Researcher: A phenylalanine sits in one of the loops at this site on the target, a DUF3297 family protein from Sphingomonadaceae. The binder is a nanobody, numbered sequentially rather than by an antibody scheme.

The target sequence is MADKKPLPDRLSLDPRSPHFDNEVLQHGVGIRFNGKEKINVEEYCISEGWIRMAVGKSRDRHGNPMTIKMNGAVEPFYEGDEKGPGEDAEA

The starting design is QVQLQESGGGLVQAGGSLRLSCAVSGIIFDDYYFYWYRQAPGKQRELVAIISTYGDTLYADSAKGRFTISRDNTKNTVYLQMDNLKPEDTAVYYCNALLLGGNYWGQGTQVTVSS

Co-folded model of the target and the binder:
């Protein structure tokens, strides 16, 4: 199995972002925010203490998804390799 | 439940074309980034293409100029158009829906390119 890099301070799903990192993302990354697992997170930053989440299907005037930034304690973790504990094709 | 169902794989002669489809249910399709990966026997899984929620695309060097990823948000379906296929494209191709905190994979579809 490929070795995993340390989880970065900031990570984005947007392939145009300077914080995009497919080597990290391909392993599945989970987010604990204020001690609770969160889904639908598009970007996080540990040192600044925030996550950015999608807000449904809304788009801004430039066609970008509407997101909100929530401040709090961010703890990313690898969900395991291909099928880490509690993560596979889950509902 | 979340389901990603790939289809469109099969046997094709070198130089031929295939279009893979990934039908998605159980998630809000518009919110997800979609990835195609492939894995040949004895090799590590490799990225082929990415499409963002905005429709921006990124391709691995091996796919550039030959493969096109697209999404149809009205049909909740992701596509991979593969043209000018080569024997080295032979692999199982996987559809992946990704957000941080949400990571879903299909079962894969076999693509076999004969010389």
């Amino acid at each position: 199995m490929a070795d995993k890099k340390p989880l970065p301070d900031r990570l984005s799903l947007d392939p145009r972002s300077p914080h995009f990192d497919n080597e990290v993302l391909q392993h599945g990354v989970g987010i604990r925010f204020n001690g609770k697992e969160k889904i639908n997170v598009e970007e996080y930053c540990i040192s600044e203490g925030w996550i950015r989440m999608a807000v449904g299907k809304s788009r801004d005037r430039h066609g970008n998804p509407m997101t909100i930034k929530m401040n709090g304690a961010v703890e990313p973790f690898y969900e395991g390799d291909e099928k880490g504990p509690g993560e596979d094709a889950e509902a | 439940q979340v389901q990603l169902q790939e289809s469109g794989g099969g046997l094709v002669q070198a130089g031929g074309s295939l279009r893979l489809s990934c039908a998605v249910s159980g998630i809000i399709f518009d919110d997800y980034y979609f990835y195609w990966y492939r894995q040949a026997p004895g090799k590590q899984r490799e990225l082929v293409a990415i499409i963002s929620t905005y429709g921006d695309t990124l391709y691995a060097d091996s796919a550039k100029g030959r493969f096109t990823i697209s999404r149809d948000n009205t049909k909740n379906t992701v596509y991979l158009q593969m043209d000018n296929l080569k024997p080295e494209d032979t692999a199982v191709y996987y559809c992946n829906a990704l957000l941080l905190g949400g990571n879903y994979w299909g079962q894969g579809t076999q693509v076999t390119v004969s010389s």

Modeller: All the structures and binding effects here come from computation, not measurement. The starting design has no dependable position on the target. It is our first reference, the best design so far, on which each trial builds.

Researcher: Will Y54W and T57A in CDR2, with G101S in CDR3, let the binder engage the target more strongly?

Modeller: No, less strongly, by prediction. The edits enlarge a ring, trim a threonine and give a glycine a side chain. Neither design docks convincingly, so contacts cannot explain the drop.

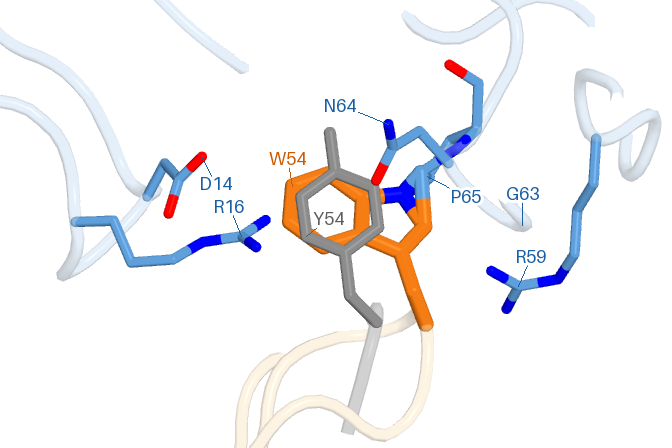
Y54W near target D14, R16, N64 and P65, with the old side chain gray, the new one orange and target residues blue. Each close-up shows one of several predicted models, with close polar atoms joined by dashes; the text follows the consensus of the predictions, so the two can differ.

Researcher: Briefly, what do Y32Q in CDR1 and G101I do to binding?

Modeller: They are predicted to impair it. An aromatic ring gives way to an amide and a flexible glycine to a branched residue, but the binder still has no clear placement to interpret.

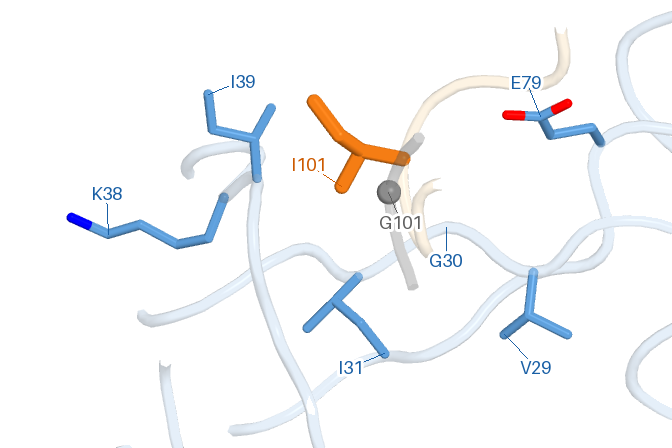
G101I near target V29, I31, I39 and E79.

Researcher: Do D56R in CDR2 and L98F in CDR3 raise, lower or preserve binding?

Modeller: They lower it in the model. One reverses a charge and the other adds bulk. With the docking unresolved, neither can be singled out.

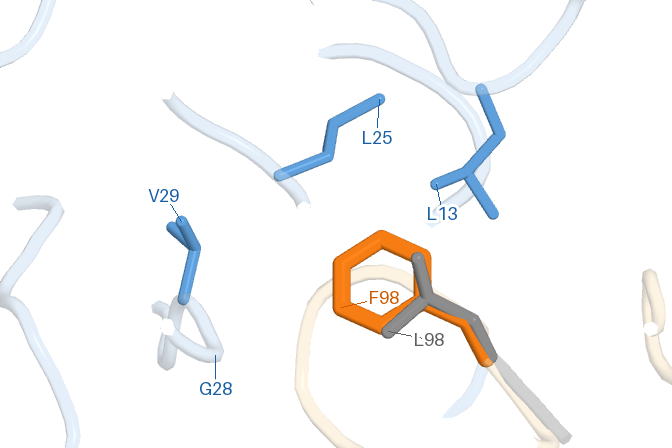
L98F near target L13, L25 and V29.

Researcher: How does I28Y in CDR1, paired with Y54W, stack up against the reference?

Modeller: Roughly level in predicted binding, though a binding arrangement now emerges. The binder's W54 rests against target D14, N64 and P65, while its Y28 only grazes target G56 and K57. The edits are not kept.

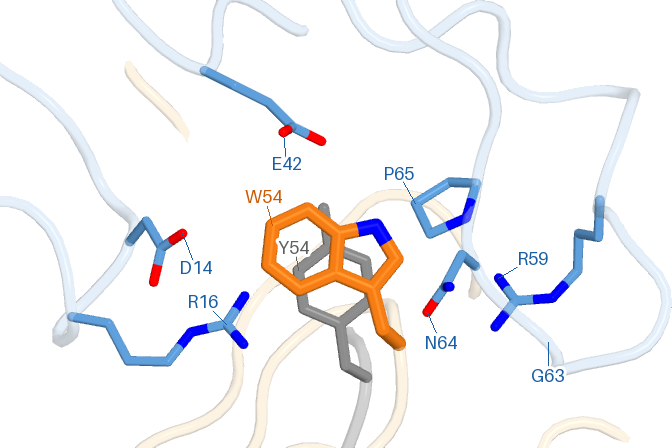
Y54W near target D14, R16, N64 and P65.

Researcher: Are Y33D in CDR1 and L98F an improvement?

Modeller: No, a predicted regression, with no reliable complex to inspect. Both trials containing L98F fall behind, but each includes another edit, so the phenylalanine's part is uncertain.

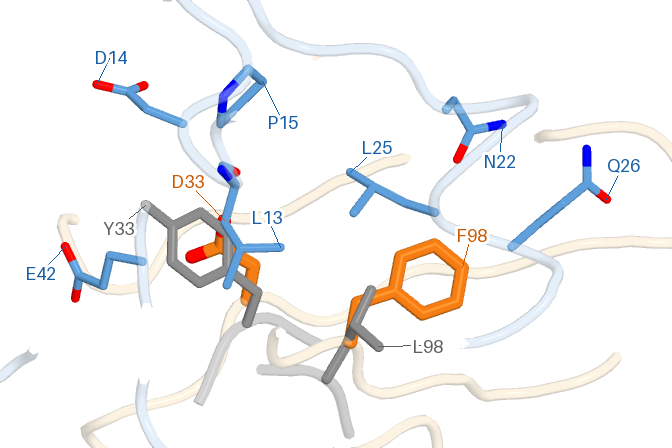
L98F and Y33D near target L13, D14, L25 and E42.

Researcher: Will D31L in CDR1, with L100I and G101H in CDR3, make the binder hold more strongly?

Modeller: No, about as strongly, the model says. It does find a placement, with binder L31 against target N40 and binder I100 among the target's hydrophobic L13, L25, V29, I31 and V41. The binder's H101 lies against target I39, hydrogen-bonds to E37 and E79, and pairs backbones with V29. These contacts bring no clear gain, so the reference stays.

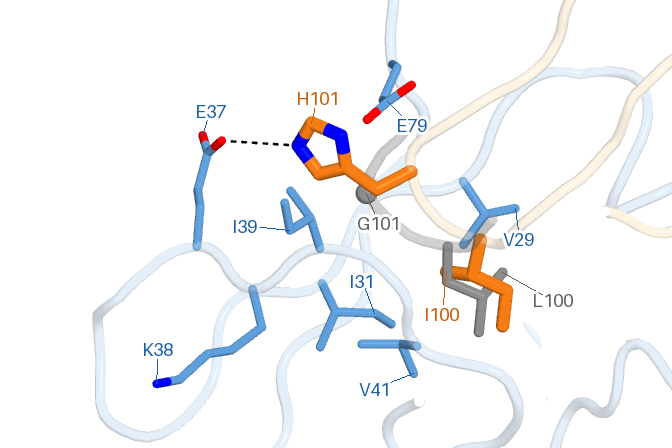
L100I and G101H near target V29, I31, E37, V41 and E79.

Researcher: And the effect of L99I, in CDR3?

Modeller: None is predicted. The binder now settles with I99 against target L13 and N40. The edit only moves a branch in a hydrophobic side chain, which may be why binding hardly changes, and it is set aside.

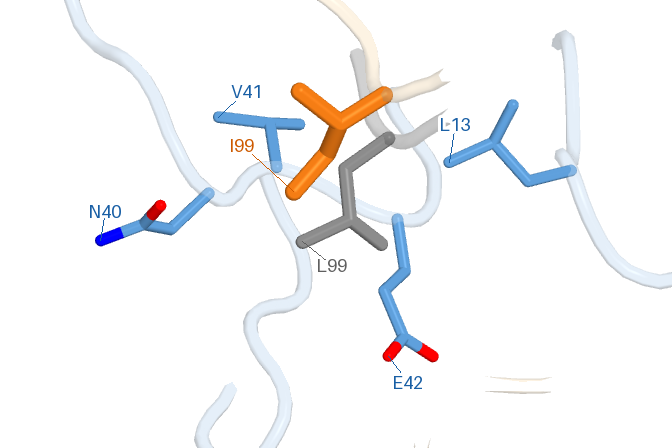
L99I near target L13 and N40.

Researcher: Do D56Y and L58M, both in CDR2, raise, lower or preserve binding?

Modeller: They raise predicted binding greatly, and this becomes the reference. The previously unplaced binder now lays Y56 against target P15 and R16, and M58 against P15. A tyrosine offers a broad face to a proline ring and an arginine side chain, which aspartate cannot. That is a plausible reason, though this trial does not separate the edits.

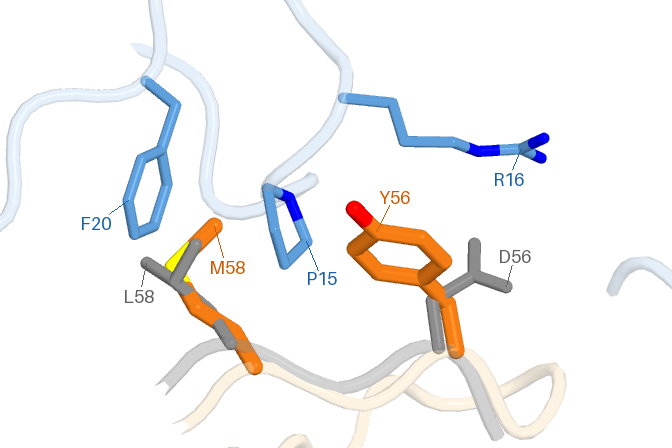
D56Y and L58M near target P15, R16 and F20.

Researcher: How does Y56D, with N103R in CDR3, compare with that reference?

Modeller: Far behind it in the prediction, and the binder loses its defined position. The tyrosine that covered target P15 and R16 is gone, and a long cation replaces an asparagine that only brushed target G28 and E79. Either could contribute.

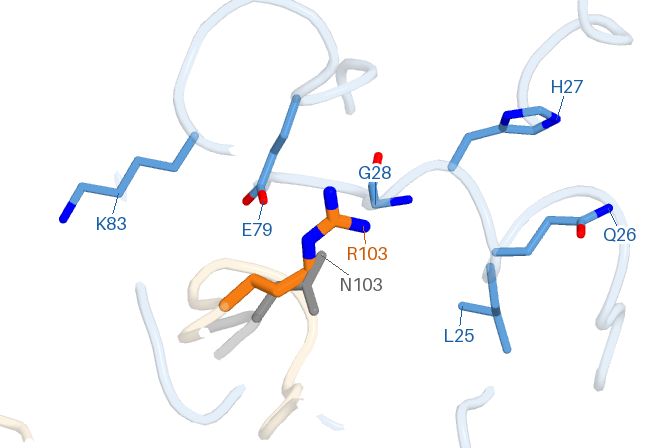
N103R near target Q26, G28 and E79.

Researcher: Is D30R, in CDR1, an improvement?

Modeller: No, a computed regression. The aspartate makes only glancing contact with target K57 and P65, while the arginine brings positive charge close to target R59. The binder's D31 also loses its hold on target A54 and G56, although its I50 gains contact with F20. Repulsion beside a basic loop is the likely cost.

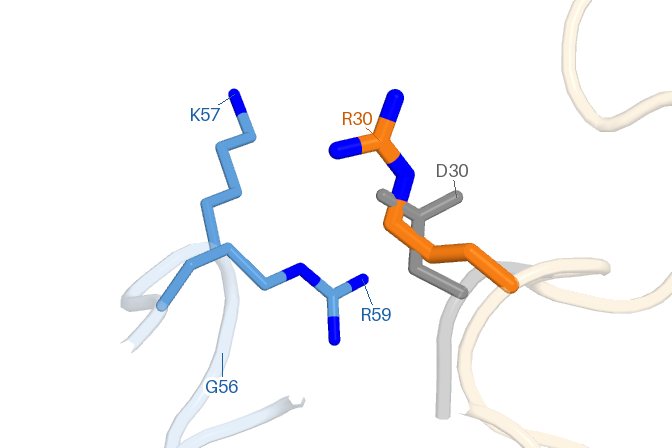
D30R near target G56, K57 and R59.

Researcher: Will I28R, D31G and Y56D together strengthen engagement?

Modeller: No, it is predicted to be far weaker. Binder position 28 slips from resting on target G56 to skimming it. Glycine at 31 gives up contact with target A54 and G56, including a hydrogen bond to the G56 backbone. The binder's D56 forms a salt bridge with target R16 but leaves P15. Other contacts shift too, so the blame cannot be divided, but that salt bridge does not rescue the design.

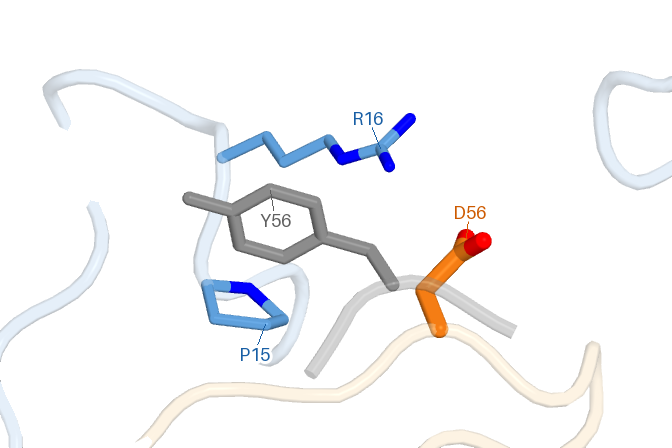
Y56D near target P15 and R16.

Researcher: What does D31N alone do to binding?

Modeller: It improves it in the model, giving a new reference. Like the aspartate, the asparagine touches target A54 and hydrogen-bonds to the G56 backbone, though it no longer packs against G56. The binder's I28 gains target K57, and its Y32 loses a hydrogen bond to N40. The contacts give no clear cause, but a neutral amide may be cheaper to bury than a charge.

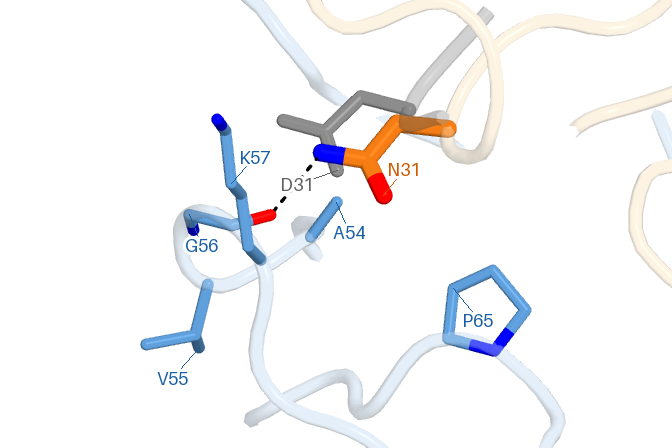
D31N near target A54, G56 and K57.

Researcher: Does M58L raise, lower or preserve binding?

Modeller: It preserves predicted binding, and methionine stays. Either side chain sits against target P15. Since leucine is the starting residue, this suggests that D56Y supplies most of the pair's earlier gain.

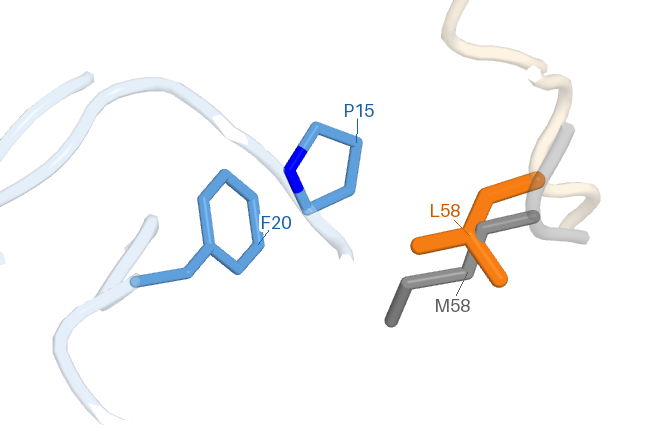
M58L near target P15 and F20.

Researcher: Where does N103K stand against the reference?

Modeller: Far behind, as modelled. The lysine keeps the asparagine's contact with target G28 and adds Q26. The binder's framework also gains contacts with target N22 and Q26, and its L100 a backbone hydrogen bond with N40. None of that explains the loss, but both designs with a long cation at 103 do badly, so the position may not tolerate one.

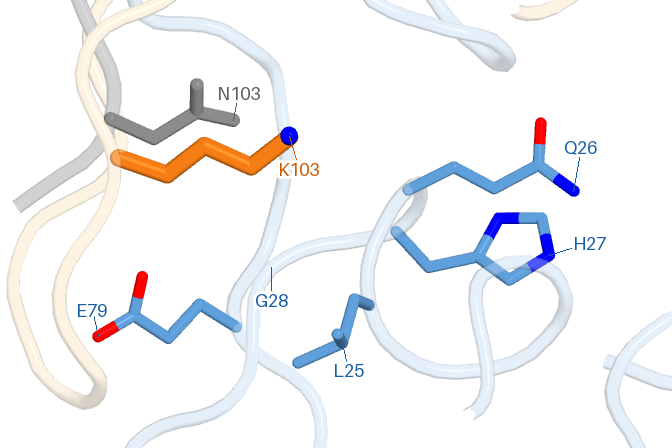
N103K near target Q26, G28 and E79.

Researcher: Do I28L, Y54T and L98P make an improvement?

Modeller: No, a large predicted regression. Leucine at 28 keeps target G56 and K57. Threonine at 54 retains N64 but loses the tyrosine's contacts with target D14 and R16, including a hydrogen bond to D14. Proline at 98 hardly reaches target L13 and L25, where leucine fits snugly, and binder Y33 loses target E42. Thinner packing and a constrained CDR3 backbone could both matter.

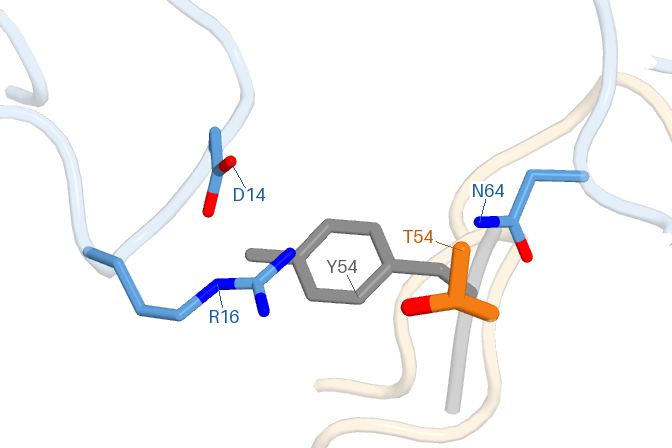
Y54T near target D14, R16 and N64.

Researcher: Will Y35R in CDR1, Y54R in CDR2 and G102S in CDR3 let the binder engage more strongly?

Modeller: Yes, more strongly by prediction, and all three enter the reference. The binder's Y35 only skims target L13, F20, N22 and L25, whereas R35 hydrogen-bonds to the L25 backbone. Its R54 keeps target N64 but loses D14 and sits near the like-charged R16. Position 102 stays marginal, moving from target E79 to I39 and N40.

Elsewhere, binder L47 meets target N22 and binder L100 pairs backbones with N40, while some packing on P15 and L13 goes. The new hydrogen bonds may outweigh the losses, but no single edit can take credit.

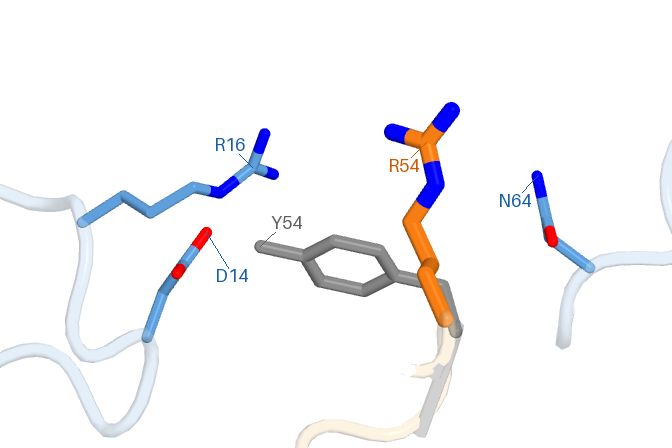
Y54R near target D14, R16 and N64.

Researcher: What do D30Q, L99M and L100Y do to binding?

Modeller: They severely impair it in the prediction, and the binder no longer docks reliably. In the reference, its D30 forms a salt bridge with target R59 and its L99 rests on N40. Its L100 nestles among target L13, V29, I31, V41 and Y44, with backbone hydrogen bonds to N40 and V41. Glutamine removes the charge and tyrosine may be too bulky for that hollow, though the effects are not separated.

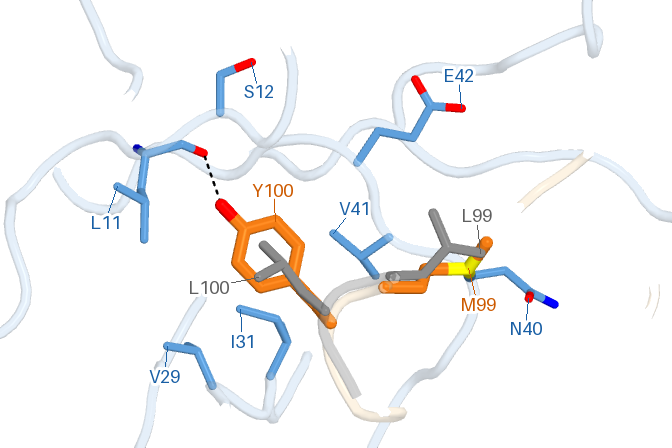
L100Y and L99M near target V29, I31, N40 and V41.

Researcher: Which design is best overall?

Modeller: The one carrying D31N, Y35R, Y54R, D56Y, L58M and G102S. It has a confidently modelled interface and is predicted to bind far better than the start.

Its sequence is QVQLQESGGGLVQAGGSLRLSCAVSGIIFDNYYFRWYRQAPGKQRELVAIISTRGYTMYADSAKGRFTISRDNTKNTVYLQMDNLKPEDTAVYYCNALLLGSNYWGQGTQVTVSS

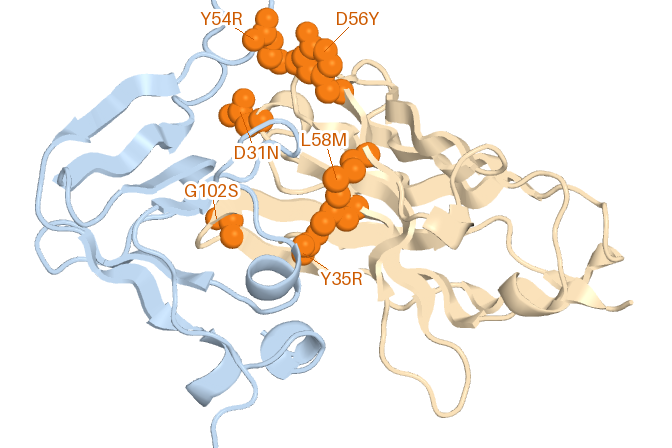
The final complex, with the target pale blue, the binder pale orange and side chains that differ from the start as orange spheres.

Researcher: So what does this target want from a binder?

Modeller: The predictions favor an aromatic residue at binder position 56, beside the target's P15 and R16, and methionine or leucine at 58, where methionine also reaches target F20. In CDR3 they favor aliphatic residues at 98 to 100, with L100 in the hydrophobic hollow and backbone bonds from positions 100 and 101 to target N40, V41 and V29.

In CDR1 they favor an acid at 30 facing target R59 and a neutral amide at 31 bonding to the G56 backbone. The best design also uses Y33 against target E42 and R35 against the L25 backbone, though neither is tested alone.

The predictions argue most directly against arginine at 30 and lysine at 103. Aspartate at 56, proline or phenylalanine at 98 and tyrosine at 100 also look unfavorable, on the weaker evidence of combined edits.